# Editing a nanobody against a cysteine-rich CPCC protein

How does a binder grip a surface that mixes acidic side chains, aromatic rings and exposed loop backbone? Each polar group it covers gives up water and needs a new partner, while the rings need close-fitting neighbours. Here a nanobody meets this problem on a cysteine-rich CPCC protein from Gammaproteobacteria.

Target: METCACCGFNTIGEKGCYEICDICYWEDDNVQEADPWFPGGANSPSLYQAQLNFQKFGAMEERFTSNVREPNAEDKRNPKWRSLSVEDKSYCTTPSEIEKVWGTSHSTSYNYWERNA

Starting nanobody: QVQLVESGGGLVQAGDSLRLSCAASGRTITTGVMGWFRQALGKEREFVAVINLDDGSTYYTDSVKGRFTISRDNAKNTVYLQMNSLKPEDTAVYYCARVSRGFDYKYDWYSRVGYWGQGTQVTVSS

Predicted complex (target, then binder):
Amino acid sequence: METCACCGFNTIGEKGCYEICDICYWEDDNVQEADPWFPGGANSPSLYQAQLNFQKFGAMEERFTSNVREPNAEDKRNPKWRSLSVEDKSYCTTPSEIEKVWGTSHSTSYNYWERNA
Amino acid sequence: QVQLVESGGGLVQAGDSLRLSCAASGRTITTGVMGWFRQALGKEREFVAVINLDDGSTYYTDSVKGRFTISRDNAKNTVYLQMNSLKPEDTAVYYCARVSRGFDYKYDWYSRVGYWGQGTQVTVSS
């Protein structure tokens, strides 16, 4: 299981395939994960805003609070995952990074929490 | 890993009906957008229908409106395409697919498909 970028739980079967996380309802979107402040891909909020929404409402967007589920004992959170911070913005949104993600199929993974480990 | 398996295709006469099924295996698919596409021999693959599993909304290409209906059965982890009043021009390989919620059927759907099924042949004789 792969890591959901919004909530950090390992709920995604395959990255780049537009799967939806059961816990927070984020749709796995390579463009929004490559540019975490970009709103309006598969998800209306940006990844950054979705992380804030999850902390506040328990879902990536308030309208999905009835669609999500609570984490349970079988759910695993990636210990390397962290929420975004303002410092992450300086690494985002180069045309080269966007071209790499945009032109690839579901095999591409883009994990901001591993970039500066 | 999710696998999509289409079934229900076959040879029929114009005016007949068929129901295609798309069964998902590996994980239950009850959220997001699922769709049907088709590819006739020598032609590009084209959009047919989508269903948003979150709210049940549907959208169809113009040539199938009123004749085709996309639906789902969450208990069976299956999406259906009911095809009525079939015409020879409906002859194609039909594919089930997982698509992004940001899907734009008119402009660029290629980059919005996450994974494809293997396809099922539908042949409509005159």

Every structure, and every verdict on whether binding rises, falls or holds, is computed rather than measured. Numbering is sequential along each chain and follows no antibody scheme. Edits are made to the working design, the best so far.

## Design 1: p.Arg27Val, p.Gly32Asp, p.Ser111Ala

In the binder's CDR1 loop, Arg27 forms a salt bridge with target Glu19 and contacts Met1 and Thr11, while Gly32 grazes target Ile20. In CDR3, the Ser111 backbone hydrogen-bonds to target Tyr18. Should this be considered a gain-of-binding variant?

Prediction: No, it loses binding. No reliable pose emerges. Losing a salt bridge while adding acid near an acidic surface may contribute.

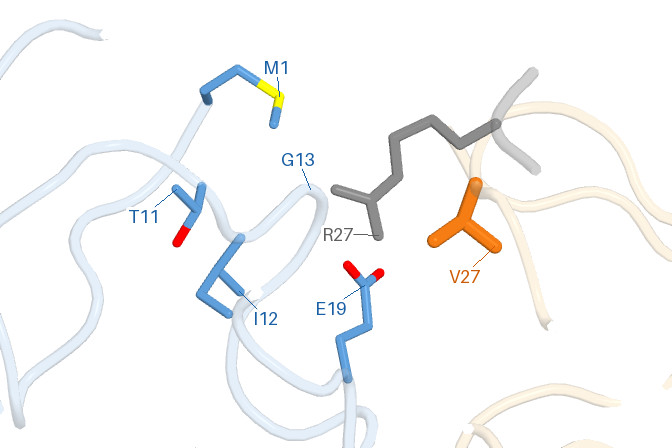
Overlay of p.Arg27Val on the earlier pose near target Met1, Thr11 and Glu19, with the old side chain gray, the new orange and the target blue. Here and below, any dashes link polar atoms that lie close in one sampled model; the text counts only contacts that most of the models share.

## Design 2: p.Gly114Leu

Binder Gly114, in CDR3, lightly touches target Cys17, Tyr18 and His106. Which direction does affinity move with leucine here?

Prediction: Downward. The complex cannot be modelled with confidence, but the loop may need glycine's small size or flexibility.

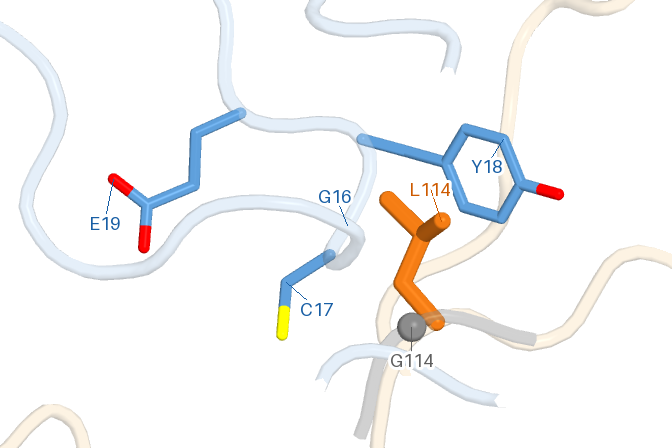
Overlay of p.Gly114Leu on the earlier pose near target Cys17 and Tyr18.

## Design 3: p.Gly102Ser, p.Tyr110Glu, p.Arg112Trp

In CDR3, Gly102 skims target Gly41 and Ala42, binder Tyr110 has no steady partner, and Arg112 grazes target Tyr18 and Trp102. Do these edits confer improved recognition?

Prediction: Yes, recognition improves, and all three carry forward. Ser102 hydrogen-bonds to the target's Ala42 backbone, and Trp112 lies against target Tyr18, Gly41, Ala42 and Trp102. Glu110 remains unengaged. The hydroxyl and broad ring plausibly help, though neither is tested alone.

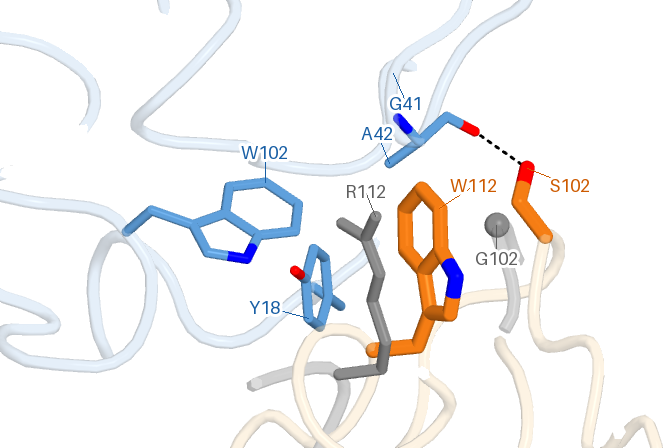
Edits p.Arg112Trp and p.Gly102Ser beside target Tyr18, Gly41, Ala42 and Trp102.

## Design 4: p.Thr31Ala, p.Gly114Glu

Thr31, in CDR1, brushes target Ile20 and Asp22; binder Gly114 still skims target Cys17, Tyr18 and His106. Is this a gain-of-binding variant?

Prediction: No, it loses binding. The pose shifts, with Ala31 against target Ile20 and Tyr25. Glu114 meets target Tyr18 but approaches Glu27, suggesting charge repulsion. Binder Arg27 and Arg98 lose hydrogen bonds to the target backbone.

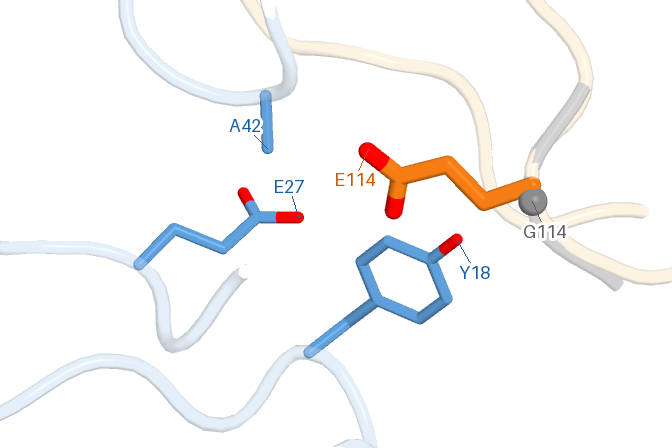
Edit p.Gly114Glu near target Tyr18 and Glu27, with the old binder overlaid on the new pose.

## Design 5: p.Asn52Arg, p.Gly114Ala

Asn52, in CDR2, has no steady target contact, and binder Gly114 has only its glancing ones. Which way does affinity move with this pair?

Prediction: Downward. Arg52 grazes target Ile20, and Ala114 rests on target Cys17 and Tyr18, but binder Trp112 loses its packing on that tyrosine. Even a methyl group may crowd this spot, although Arg52 could share responsibility.

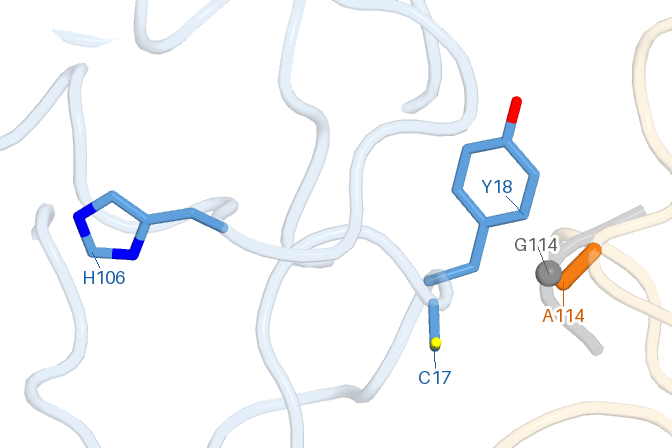
Edit p.Gly114Ala beside target Cys17, Tyr18 and His106.

## Design 6: p.Ser111Leu, p.Tyr115Glu

Binder Ser111 bonds to target Tyr18 and touches Trp102, while Tyr115, in CDR3, rests on target Cys17. Do these edits improve recognition?

Prediction: No, recognition worsens. Leu111 keeps serine's contacts. Glu115 leaves target Cys17 for His106 and sits near Glu14, so lost ring packing and charge repulsion are plausible causes.

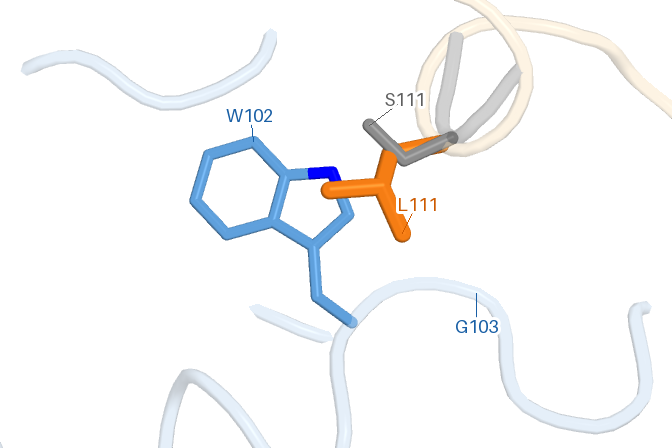
Edit p.Ser111Leu beside target Trp102 and Gly103.

## Design 7: p.Thr31Arg

Binder Thr31 only just reaches target Ile20 and Asp22. Should p.Thr31Arg be considered a gain-of-binding variant?

Prediction: Yes, it gains binding and joins the working design. Arg31 forms a salt bridge with target Asp22, lies against Tyr25 and hydrogen-bonds to the Asn67 backbone. This lone edit earns the credit, probably because arginine supplies both reach and complementary charge.

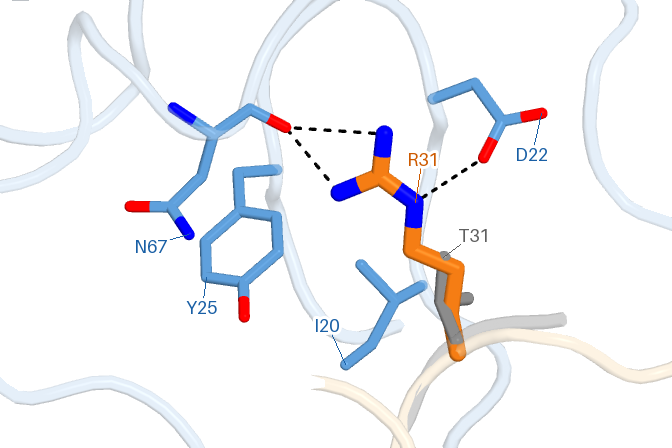
Edit p.Thr31Arg among target Ile20, Asp22, Tyr25 and Asn67.

## Design 8: p.Arg98Val, p.Ser102Phe, p.Trp112Lys

In CDR3, Arg98 skims target Cys17 through Glu19. Binder Ser102 bonds to the backbone of target Gly41 and Ala42, and binder Trp112 covers both, plus target Tyr18. Which direction does affinity move?

Prediction: Sharply downward. Val98 grazes target Cys17, Phe102 touches the target loop without hydrogen bonds, and Lys112 scarcely reaches target Tyr18 and Trp102. Surrendering polar bonds and aromatic packing together likely explains the drop.

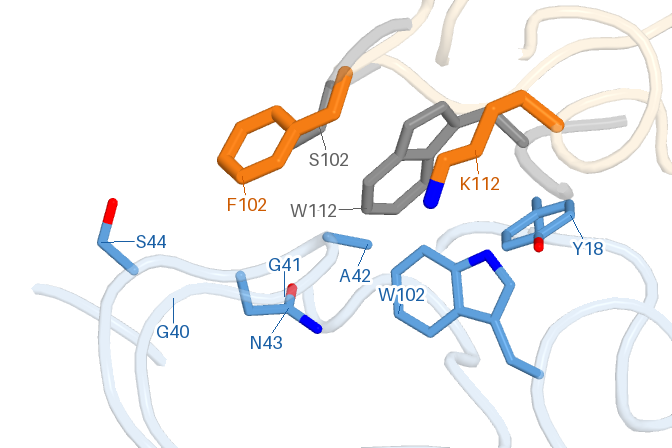
Edits p.Ser102Phe and p.Trp112Lys near target Tyr18, Gly41, Ala42 and Trp102.

## Design 9: p.Ser111Met

Binder Ser111 uses its backbone to bond to target Tyr18. Does methionine confer improved recognition?

Prediction: No; recognition is essentially unaffected, and serine stays. Met111 keeps the bond and leans on target Trp102, but that packing apparently adds little.

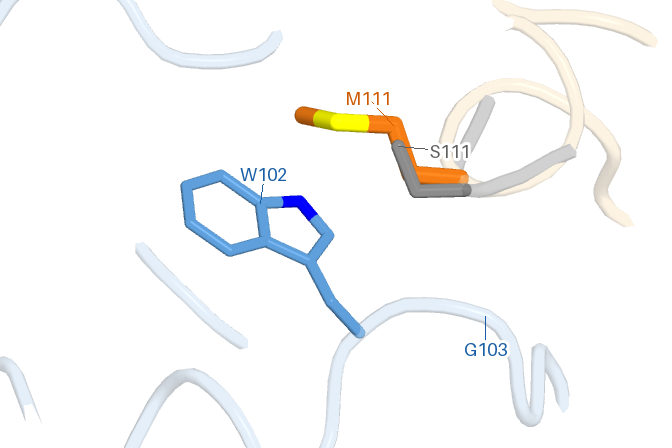
Edit p.Ser111Met beside target Trp102 and Gly103.

## Design 10: p.Asp54Glu, p.Ser111Arg

Asp54, in CDR2, touches and hydrogen-bonds to target Tyr25, while binder Ser111 holds target Tyr18. Does this count as a gain-of-binding variant?

Prediction: Yes, it gains binding, and both edits are kept. The old contacts persist, and Arg111 adds a salt bridge to target Glu99 and packing against Trp102. Since methionine's packing makes little difference, charge is the likelier contributor, though Glu54 may also help.

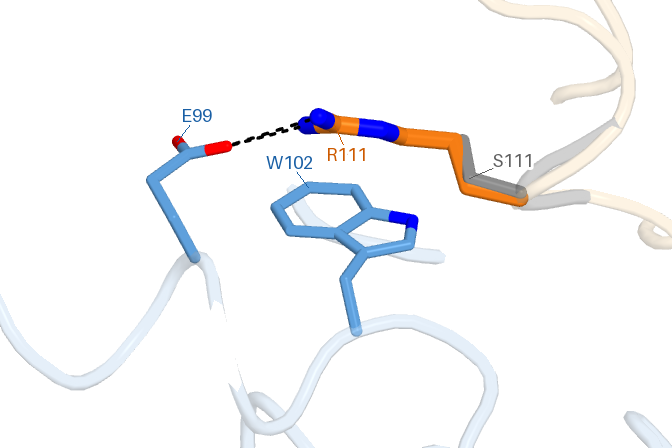
Edit p.Ser111Arg beside target Glu99 and Trp102.

## Design 11: p.Arg31Lys, p.Arg101Asn, p.Ser102Asp

Binder Arg31 pairs with target Asp22, and binder Ser102 bonds to target Ala42. Arg101, in CDR3, forms a salt bridge with target Glu27 and hydrogen bonds with Tyr25, Glu27 and Asn43. Where does affinity move?

Prediction: Far downward. In a shifted pose, Lys31 bonds to target Gly40, Asn101 to target Tyr18, Asn30 and Lys100, and Asp102 to target Tyr110. These bonds apparently cannot replace the arginine networks.

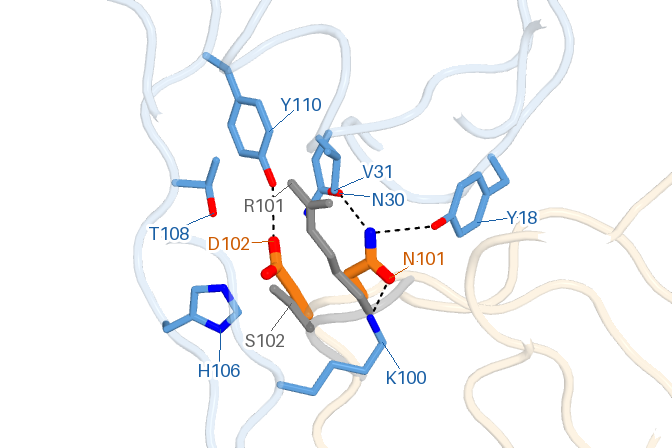
Edits p.Arg101Asn and p.Ser102Asp near target Tyr18, Asn30, Lys100 and Tyr110, with the old binder overlaid on the new pose.

## Design 12: p.Gly32Tyr, p.Glu54Gly, p.Ser102Tyr

Binder Gly32 grazes target Ile20; binder Glu54 and Ser102 bond to target Tyr25 and Ala42, respectively. Do these edits improve recognition?

Prediction: No, recognition worsens greatly. Tyr32 bonds to the target's Ile20 backbone and Tyr102 to target Arg63. However, both original hydrogen bonds vanish, as does binder Arg31's bond to target Asn67. The added rings may disturb neighbouring contacts.

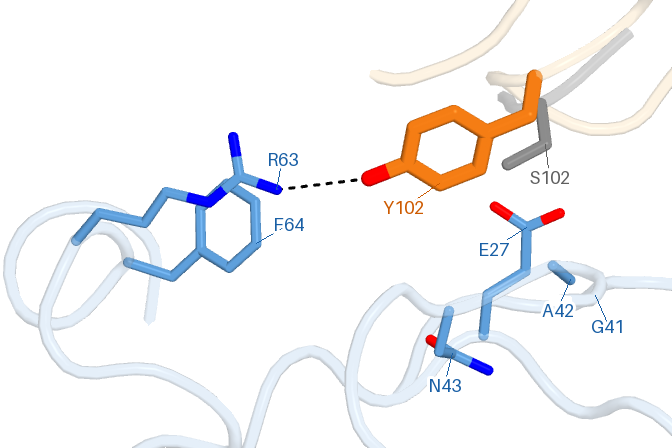
Edit p.Ser102Tyr near target Ala42 and Arg63.

## Design 13: p.Ser100Met, p.Arg101Trp, p.Trp112Thr

Binder Ser100 and Arg101 both bond to target Glu27, while binder Ser100 and Trp112 lie against target Tyr18. Is this a gain-of-binding variant?

Prediction: No, it loses binding heavily. Without a trustworthy pose, the cause is uncertain, but the edits remove two partners of an acid and a large aromatic surface.

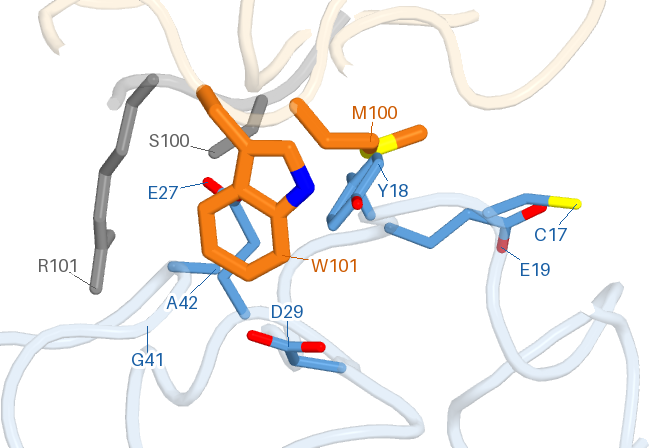
Overlay of p.Arg101Trp and p.Ser100Met on the earlier pose near target Tyr18 and Glu27.

## Design 14: p.Ser102Arg

Binder Ser102 touches target Ala42 and bonds to its backbone. Which direction does affinity move with arginine?

Prediction: Nowhere much; it stays put, and serine remains. Arg102 touches target Ala42 and bonds to the Gly41 backbone, while binder Arg101 loses bonds to target Tyr25 and Asn43. Gains and losses may cancel.

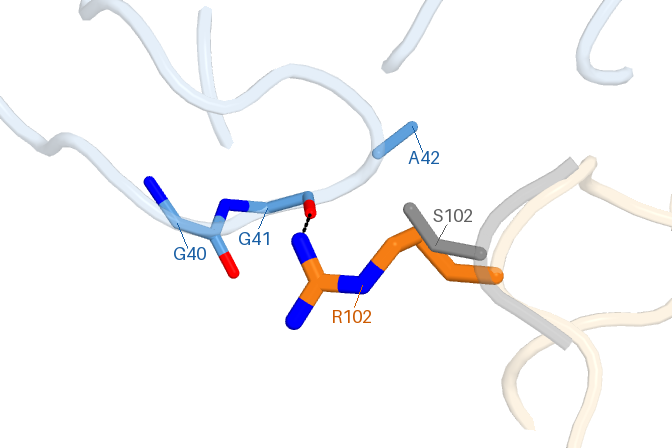
Edit p.Ser102Arg beside target Gly40, Gly41 and Ala42.

## Design 15: p.Val99Thr, p.Arg101Phe

Val99, in CDR3, brushes target Tyr18, and binder Arg101 engages target Tyr25, Glu27 and Asn43. Does this pair confer improved recognition?

Prediction: No, recognition is much worse. The nanobody adopts a different pose, where Thr99 still brushes target Tyr18 but Phe101 has no steady partner. The likely problem is that a phenyl ring offers neither charge nor hydrogen-bond donors.

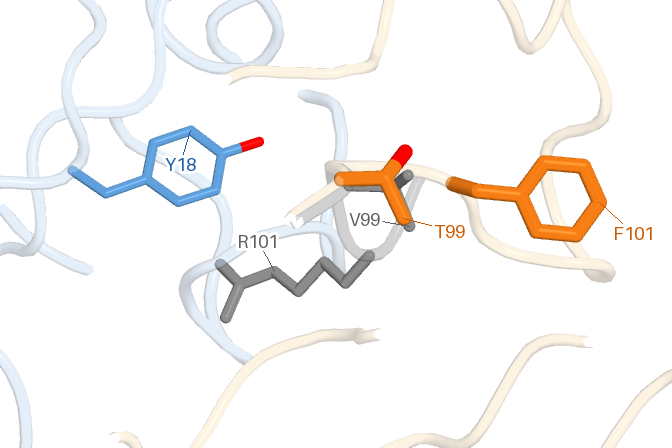
Edits p.Arg101Phe and p.Val99Thr with target Tyr18, the old binder overlaid on the new pose.

## What this target wants

Design 10 is the overall best, predicted to bind far better than the start, with a confidently modelled interface. It carries p.Thr31Arg, p.Asp54Glu, p.Gly102Ser, p.Tyr110Glu, p.Ser111Arg and p.Arg112Trp.

Final nanobody: QVQLVESGGGLVQAGDSLRLSCAASGRTITRGVMGWFRQALGKEREFVAVINLEDGSTYYTDSVKGRFTISRDNAKNTVYLQMNSLKPEDTAVYYCARVSRSFDYKYDWERWVGYWGQGTQVTVSS

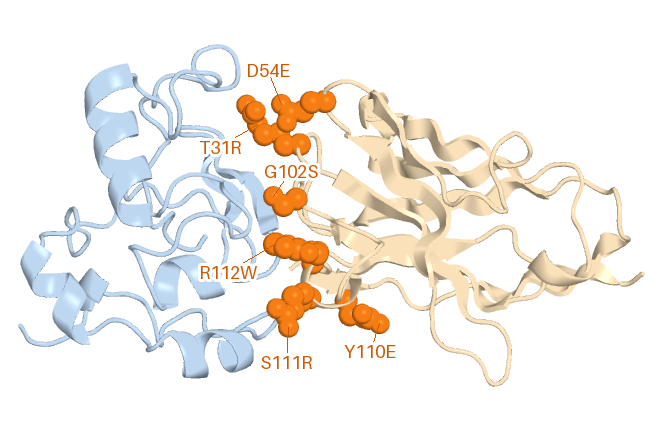
The final complex, with the target pale blue, the binder pale orange and side chains that differ from the start as orange spheres.

The predictions favor arginines that reach particular acids: binder positions 27, 31, 101 and 111 pair with target Glu19, Asp22, Glu27 and Glu99, respectively. Only Arg31's benefit is isolated, but every design replacing Arg101 fares far worse, always alongside other edits.

They also favor aromatic packing, with binder Trp112 against target Tyr18 and Trp102, and binder Tyr115 against target Cys17. Binder Glu54, Arg98, Ser100 and Ser102 add hydrogen bonds to target Tyr25, Tyr18, Glu27 and Ala42, respectively; arginine is tolerated at binder position 102.

The predictions argue against enlarging binder Gly114. More tentatively, because these edits come in combinations, they discourage aromatic rings at binder positions 101 and 102, and acidic side chains near target Glu14 or Glu27.